Mutating an antibody Fv against a YgiT-type zinc finger protein

The antibody Fv covered a surface of strands and adjoining loops, bearing both charged and nonpolar side chains, on a YgiT-type zinc finger protein from a Candidatus Lokiarchaeota archaeon. The structures and binding effects described here, however plausible, were computed and not measured.

Target sequence: MRELFVSCPTCGIKKPIMIPKEVFTKKECGSIKIHVPSGIVCSDHQFVVFIDQSGLVRGYEKIDLIMATPPQKENKKY

Starting Fv: VH: QVQLQQSGAELVRPGTSVKMSCKAAGYTFTSYSIGWIKQRPGHGLEWIGDILPGNGLINYNEKFKVKATLTADTSSVTAYMQLSSLTSEDSAIYYCTREIALFFLYWGQGTLVTVSA VL: DIVMTQSPSSLAMSVGQKVTLSCKSSQSLYSIFIGINYLAWYQQKPGQSPKMLVYFASTRASGVPDRFIGSGSGTDFTLTISSVQAEDLADYFCQQSSLLPYTFGAGTKLELK

Predicted starting complex, target first:
């Protein structure tokens, strides 16, 4: 597991999240997309974070509230 | 209201290039990726790649990395895809889509490209 | 790349019948970390852009009729149409977003008898 500091692109709340090291493939895609459901960083918003193979955050996508609340609201299973 | 308006059909010769556009409206252009999807008649759908406007973050399907070039212009709120060295295998409908949660909810109407000798 | 296999390739049905479409992936689409299956279903009618019916394997998109039911987890997914209507004649595609590149199944063509 590796710690990643992220910021909600909608409300600005910042929290660390833990991601599996297996997402870092070293040979594939130029960036890695991590879906962050509601309740992980902030209560209301989900988003996508872009990271490079070195683990540096490169950007964010918003997810409209039109998409249903993610099935998981608990943070216990990073 | 989210809208994606694509440029019109193209009839082009083999070996040339074509550049198509996808004009976005109704949302914050820099907050969502624009993806591109190829559909050949009688074939399935193939994801070409996507671009996050403003940041210039681009992901290509390796199959299309030499064929396709994705760009975006934030001032005109328009994404572009250029296809190079066209062959008959490039004859297809090409969709732009606004990606959300790693899926494709909003689609343009498609741009038909016909490569004919 | 994750290979998505749909079956059957085509199917002819009468209005009112129950239809079950299969989609199988070469790798699990379930994130144990997030608890979500990264699988969507799309409908495409002739001359139209695809329309998303289901995302996260089982969540119906807004405005999609209740007769469309997504289910399954891991590598085996189904789209069920509980009572087919004439307007349901279309091609149906599944798509995974667990791993780049995103990939689609080859589709199932649903025809009316």
């Amino acid at each position: 597991m590796r710690e990643l500091f992220v910021s909600c692109p909608t409300c600005g709340i910042k929290k660390p999240i833990m991601i599996p090291k297996e997402v870092f493939t070293k040979k594939e895609c130029g960036s890695i997309k991590i879906h962050v459901p509601s309740g992980i960083v902030c209560s209301d918003h989900q988003f996508v974070v872009f990271i490079d193979q070195s683990g540096l955050v490169r950007g964010y996508e918003k997810i409209d509230l039109i998409m249903a609340t993610p099935p998981q609201k608990e943070n216990k299973k990073y | 209201q989210v809208q994606l308006q694509q440029s019109g059909a193209e009839l082009v010769r083999p070996g040339t290039s074509v550049k198509m556009s996808c004009k976005a409206a109704g949302y914050t252009f820099t907050s969502y990726s624009i993806g591109w999807i190829k559909q050949r008649p009688g074939h399935g759908l193939e994801w070409i790649g996507d671009i996050l406007p403003g940041n210039g973050l681009i992901n290509y399907n390796e199959k299309f990395k030499v064929k396709a070039t994705l760009t975006a212009d934030t001032s005109s709120v328009t994404a572009y895809m250029q296809l190079s060295s066209l062959t008959s295998e490039d004859s297809a409908i090409y969709y732009c889509t606004r990606e959300i949660a790693l899926f494709f909810l909003y689609w343009g109407q498609g741009t038909l490209v016909t490569v004919s000798a | 790349d994750i290979v998505m296999t749909q079956s059957p390739s085509s199917l002819a049905m009468s209005v009112g019948q129950k239809v079950t479409l299969s989609c199988k992936s070469s790798q699990s689409l379930y994130s144990i970390f997030i608890g979500i299956n990264y699988l969507a279903w799309y409908q495409q009618k002739p001359g139209q852009s695809p329309k998303m019916l289901v995302y996260f394997a089982s969540t119906r998109a807004s405005g999609v009729p209740d007769r469309f039911i997504g289910s399954g987890s891991g590598t085996d997914f189904t789209l069920t149409i509980s009572s087919v209507q004439a307007e349901d004649l279309a091609d149906y595609f599944c798509q995974q977003s667990s791993l780049l590149p995103y990939t689609f199944g080859a589709g199932t063509k649903l025809e009316l008898k």

Residues were numbered sequentially along each chain, not by an antibody scheme. Each trial mutated the incumbent, the best design so far, and was compared with it.

Trial 1 combined heavy-chain S31Y and R98Y with light-chain F33L, and predicted binding worsened. Heavy-chain R98 had formed a salt bridge with target D64, whereas Y98 made no lasting contact. Heavy-chain Y31 added packing on that aspartate, but nearby S33 lost its hydrogen bonds to target E61. The smaller light-chain L33 kept target M1 and P20 but lost Y78. The polar losses may have outweighed the new packing, though no mutation could be singled out.

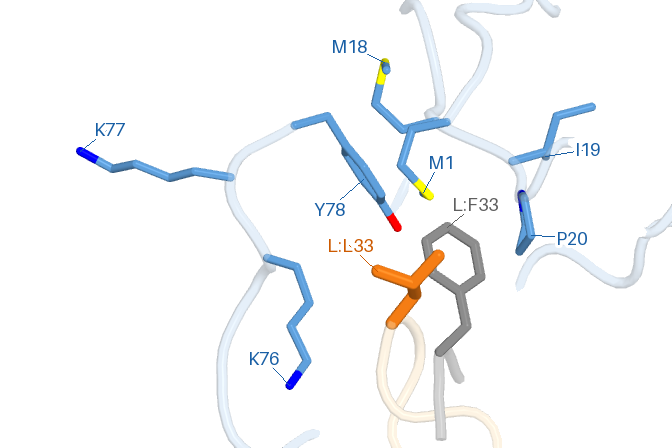
Light-chain F33L near target M1, P20 and Y78, with the old side chain gray, the new one orange and target residues blue. Each close-up shows one of several predicted models, with close polar atoms joined by dashes; the text follows the consensus of the predictions, so the two can differ.

In trial 2, the variant with heavy-chain Y32G, S33W and Y106F was modelled as a severely compromised binder. Heavy-chain Y32 had packed against target K62 and D64 and hydrogen-bonded to the latter, heavy-chain S33 had bonded to target E61, and heavy-chain Y106 had only grazed the surface. No reliable pose emerged. Removing a ring while crowding a small polar site with tryptophan plausibly disrupted CDR-H1.

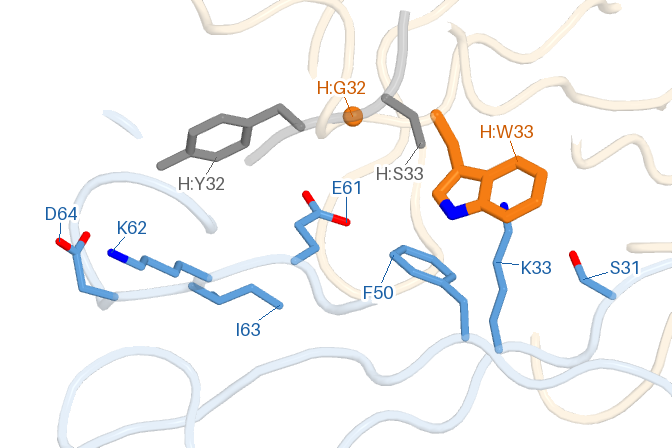
Heavy-chain S33W and Y32G with target F50, E61, K62 and D64.

Trial 3 tested heavy-chain Y32D alone, and the model indicated a greatly weakened interface. The complex again could not be placed with confidence. Aspartate removed the aromatic surface and would have set a negative charge beside target D64, either of which could account for the result.

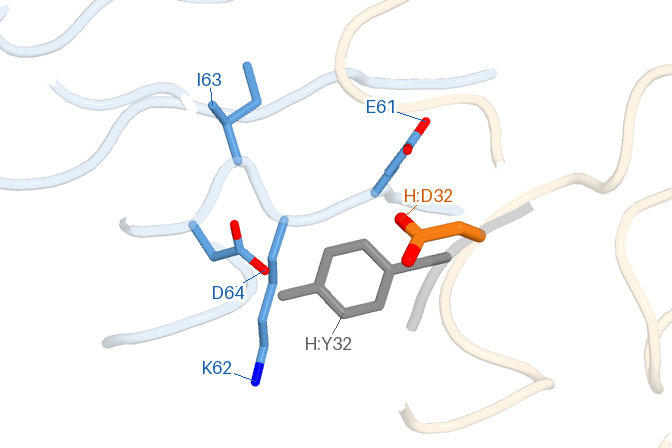
Heavy-chain Y32D beside target E61, K62, I63 and D64.

Trial 4 introduced light-chain I36L, Y38L and L100T, and predicted binding fell sharply. The isoleucine had rested on target P70, the tyrosine had packed against and hydrogen-bonded to target H35, and the leucine had just reached target S31. The new pose was too uncertain to interpret, but leucine could not supply the tyrosine's hydrogen bond, one possible cause.

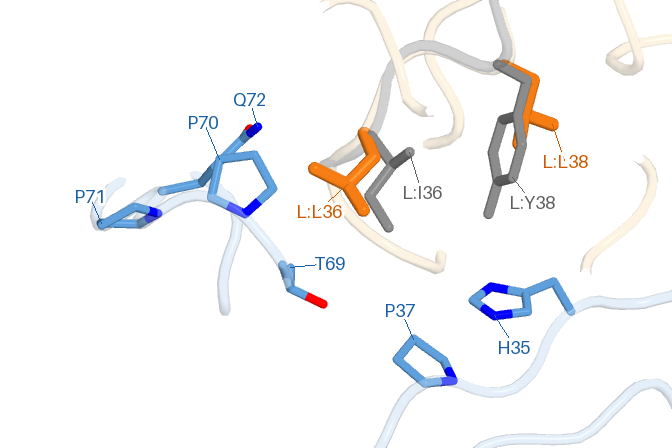
Light-chain I36L and Y38L near target H35, P37 and P70.

In trial 5, light-chain Y102W behaved as a poorer binder in the prediction. The tyrosine had hydrogen-bonded to target K33, while tryptophan only packed against it. A larger ring apparently did not compensate for a well-placed hydroxyl beside the charged lysine.

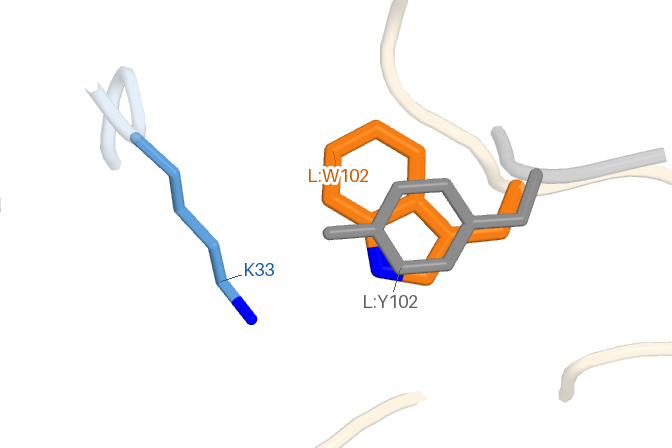
Light-chain Y102W beside target K33.

Trial 6 made heavy-chain S31R, which weakened the modelled interface. Serine had shared a backbone-to-backbone hydrogen bond with target K62. Arginine still packed there but lost the bond and brought two positive charges together, a likely penalty. Heavy-chain S33 also lost its bonds to target E61, as in trial 1, suggesting that a large neighbor disturbed it.

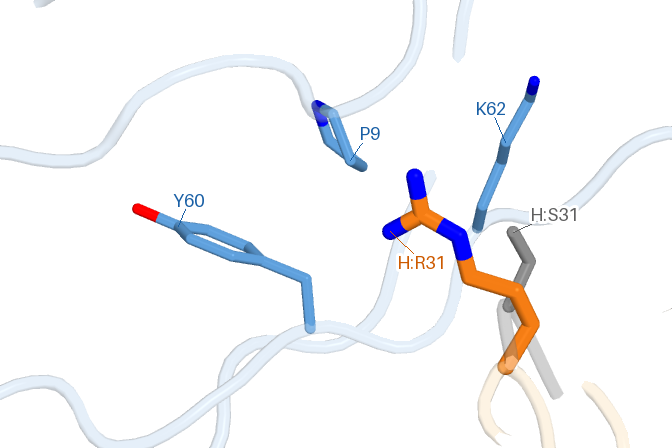
Heavy-chain S31R with target P9, Y60 and K62.

Trial 7 introduced light-chain L29S, and predicted binding improved. Neither residue held a stable contact with the target, so the effect was presumably indirect, perhaps through the shape of CDR-L1. Light-chain I32 gained target P20, light-chain F33 moved from target P20 to P37, which light-chain I34 released, and heavy-chain L102 reached target H35. This variant became the incumbent.

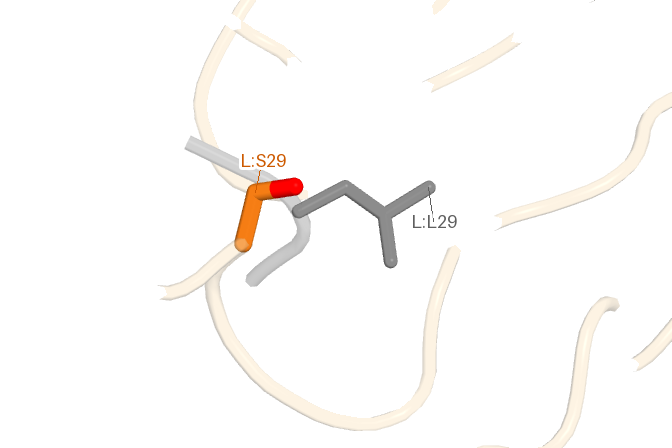
Light-chain L29S, with no target residue close enough to be drawn.

In trial 8, heavy-chain I100Y gave a much poorer predicted binder. In the incumbent, isoleucine lay against the nonpolar target residues I63, L65 and M67. Tyrosine exchanged target L65 for D64 and hydrogen-bonded to its backbone, while that aspartate lost its salt bridge with heavy-chain R98 and its packing with heavy-chain Y32. The new bond seemed to come at the cost of more valuable interactions.

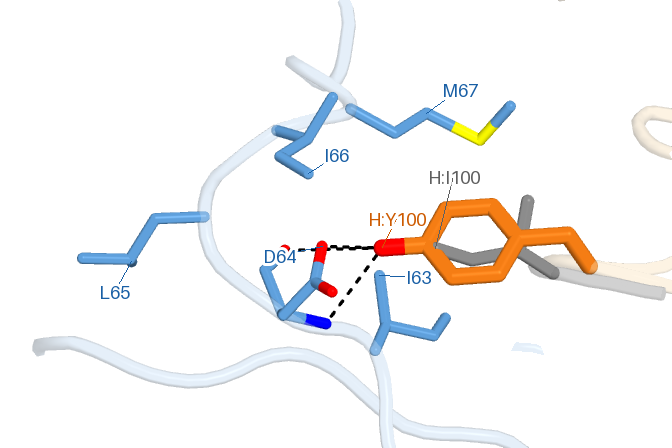
Heavy-chain I100Y among target I63, D64, L65 and M67.

Trial 9 combined light-chain I32Y, Y38Q and Y55I, and the modelled interface weakened greatly. Light-chain Y32 added contact with target V23, and light-chain I55 retained target M67, but the glutamine scarcely reached target H35, giving up both packing and a hydrogen bond. That loss was a plausible contributor, although the pose also shifted and the three effects could not be separated.

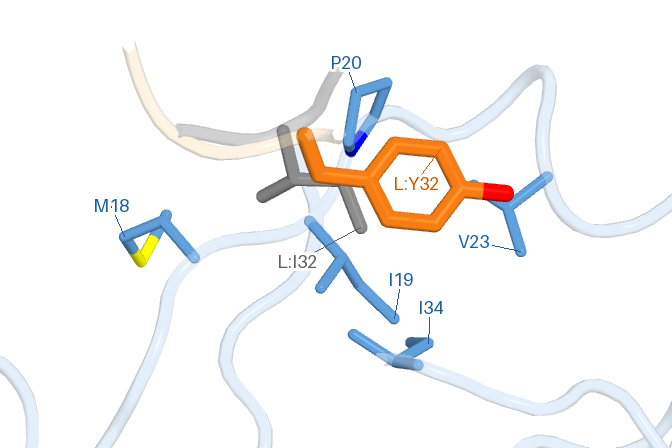
Light-chain I32Y near target P20, V23 and I34.

Trial 10 made light-chain Y30R, F33L and Y102F, and predicted binding became far worse. The arginine found no stable partner, and the leucine left target P37 and I40 for I17, I34, V36 and Y78. Phenylalanine, lacking the hydroxyl, lost the hydrogen bond to target K33. This agreed with trial 5, though the other mutations may have shared responsibility.

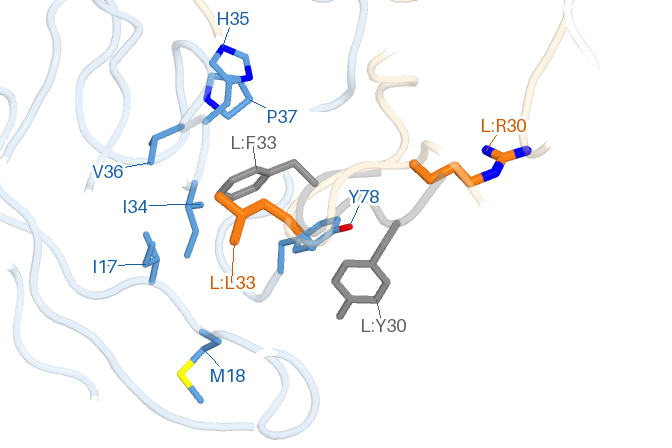
Light-chain F33L and Y30R with target I17, I34, V36 and Y78.

In trial 11, the variant carrying heavy-chain N55Y with light-chain I32S and L100Q was predicted to be an improved binder. Heavy-chain position 55 traded a hydrogen bond to the backbone of target R58 for packing on G59, where the absence of a side chain may suit a flat ring. The serine gave up contacts with target P20 and I34, while light-chain F33 and I34 returned to target P20 and P37, respectively. The glutamine only brushed the surface. No mutation could be credited alone, and all three were carried forward.

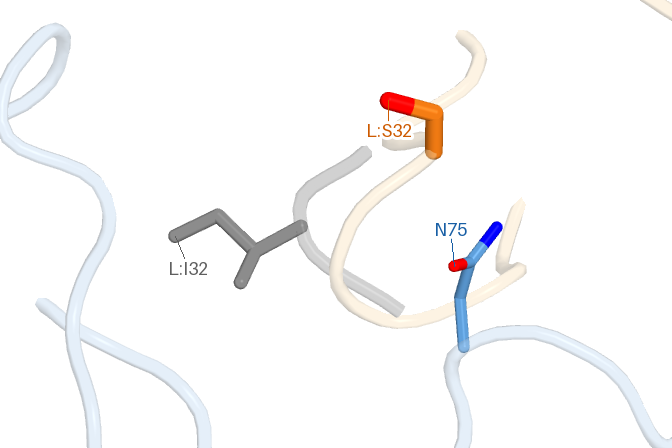
Light-chain I32S near target N75, with the old binder laid onto the new pose.

Trial 12 tested heavy-chain I100F, and the model indicated a stronger interface. Packing moved from target I63, L65 and M67 to I63 and D64. Heavy-chain Y32 lost its hydrogen bonds to target D64, but the salt bridge from heavy-chain R98 survived. The contrast with trial 8 suggested that the site accepted a ring but not its hydroxyl, although the two trials began from different incumbents. The mutation was kept.

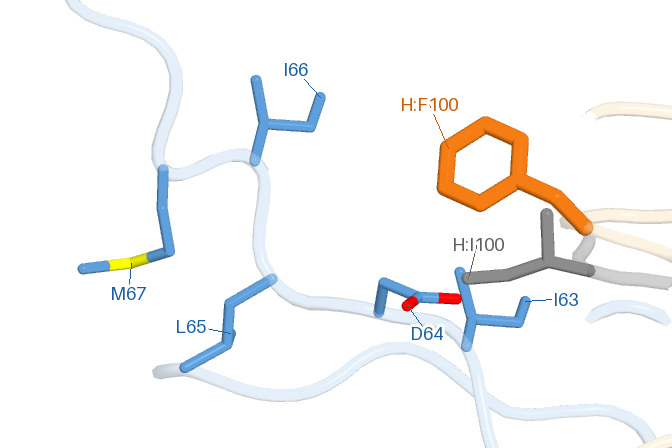
Heavy-chain I100F among target I63, D64, L65 and M67.

Trial 13 introduced heavy-chain L57E, N59H and A101F, and computed binding worsened greatly. Glutamate added a hydrogen bond to target S31, histidine added packing on target S31, K33 and F50, and phenylalanine extended from target I63 to H35 and Q46. These gains did not explain the result. Possible costs were a charge placed against target F50 and the loss of packing between light-chain Y38 and target H35.

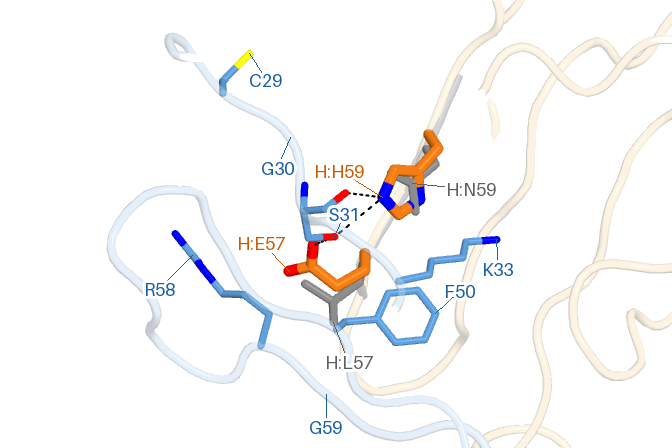
Heavy-chain N59H and L57E with target S31, K33, F50 and R58.

In trial 14, heavy-chain E99R with light-chain R60Q and S98Y was modelled as a far weaker binder. Neither light-chain position engaged the target consistently, before or after. The charge reversal replaced a salt bridge to target K33 with one to target E61 and put arginine near the lysine, which also lost its bond to light-chain Y102. Pairing with target K33 probably mattered more, though the reversal was not tested alone.

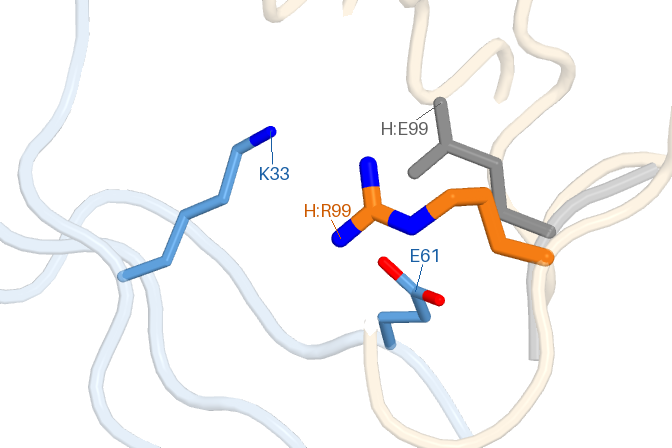
Heavy-chain E99R with target K33 and E61.

Trial 15 made light-chain Q100M, which left the modelled interface about as strong as before. Glutamine had skimmed the target from K27 to K33, whereas methionine packed against K33. This peripheral contact apparently added little, and the incumbent kept its glutamine.

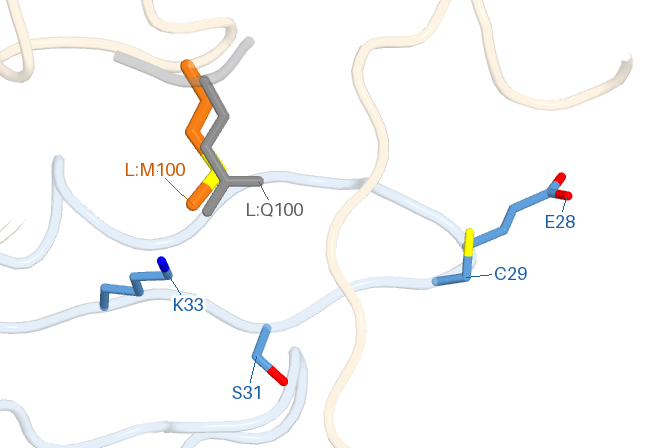
Light-chain Q100M near target E28, C29, S31 and K33.

Trial 16 tested light-chain Y38W, and predicted binding worsened. Tryptophan still packed against target H35 but lacked the tyrosine's hydrogen bond, and light-chain F56 lost its contact with the same histidine. Together with the leucine and glutamine variants, this suggested that the site favored both the ring and the hydroxyl of tyrosine.

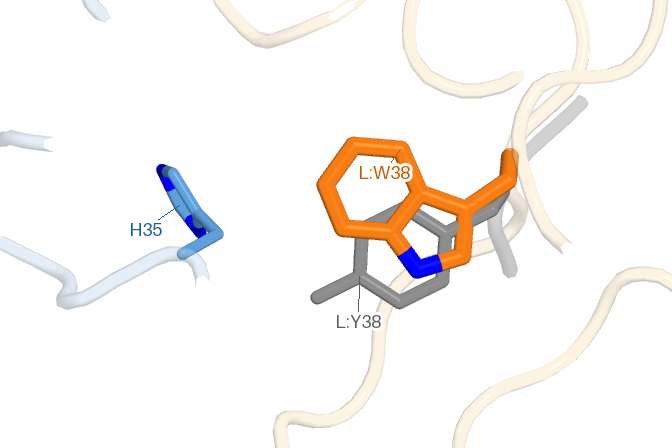
Light-chain Y38W beside target H35.

The best design overall was that of trial 12, carrying heavy-chain N55Y and I100F and light-chain L29S, I32S and L100Q. It was predicted to bind far better than the starting Fv, and its interface was modelled with confidence.

Final Fv: VH: QVQLQQSGAELVRPGTSVKMSCKAAGYTFTSYSIGWIKQRPGHGLEWIGDILPGYGLINYNEKFKVKATLTADTSSVTAYMQLSSLTSEDSAIYYCTREFALFFLYWGQGTLVTVSA VL: DIVMTQSPSSLAMSVGQKVTLSCKSSQSSYSSFIGINYLAWYQQKPGQSPKMLVYFASTRASGVPDRFIGSGSGTDFTLTISSVQAEDLADYFCQQSSLQPYTFGAGTKLELK

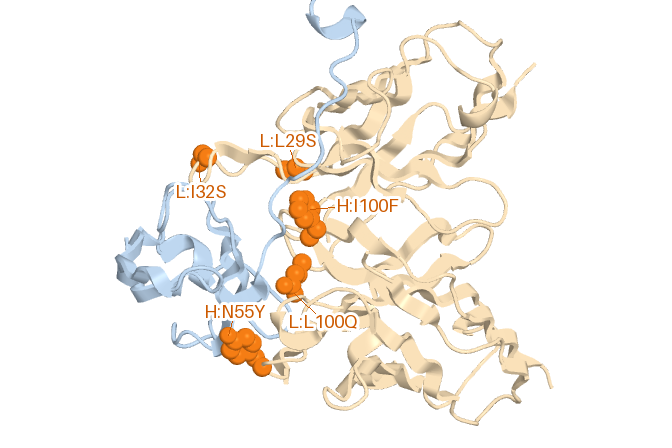
The whole final complex, with the target pale blue, the binder pale orange and side chains that differ from the start as orange spheres.

Overall, the predictions favored a binder that preserved polar contacts at target K33, H35 and E61 to D64. Target K33 was met by acidic heavy-chain D50 and E99 and the hydroxyl of light-chain Y102, and target H35 by light-chain Y38. The stretch from target E61 to D64 suited small residues at heavy-chain 31 and 33, tyrosine at 32 and arginine at 98, although several of these preferences rested on combined mutations.

Around those contacts, the predictions favored phenylalanine at heavy-chain 100 against target I63, serine at light-chain 29 and, as a group, heavy-chain Y55 with light-chain S32 and Q100, where methionine served about equally well. They disfavored introducing like charges beside target K33, K62 or D64, replacing the hydrogen-bonding light-chain tyrosines, and adding bulk that gained contacts by displacing established ones.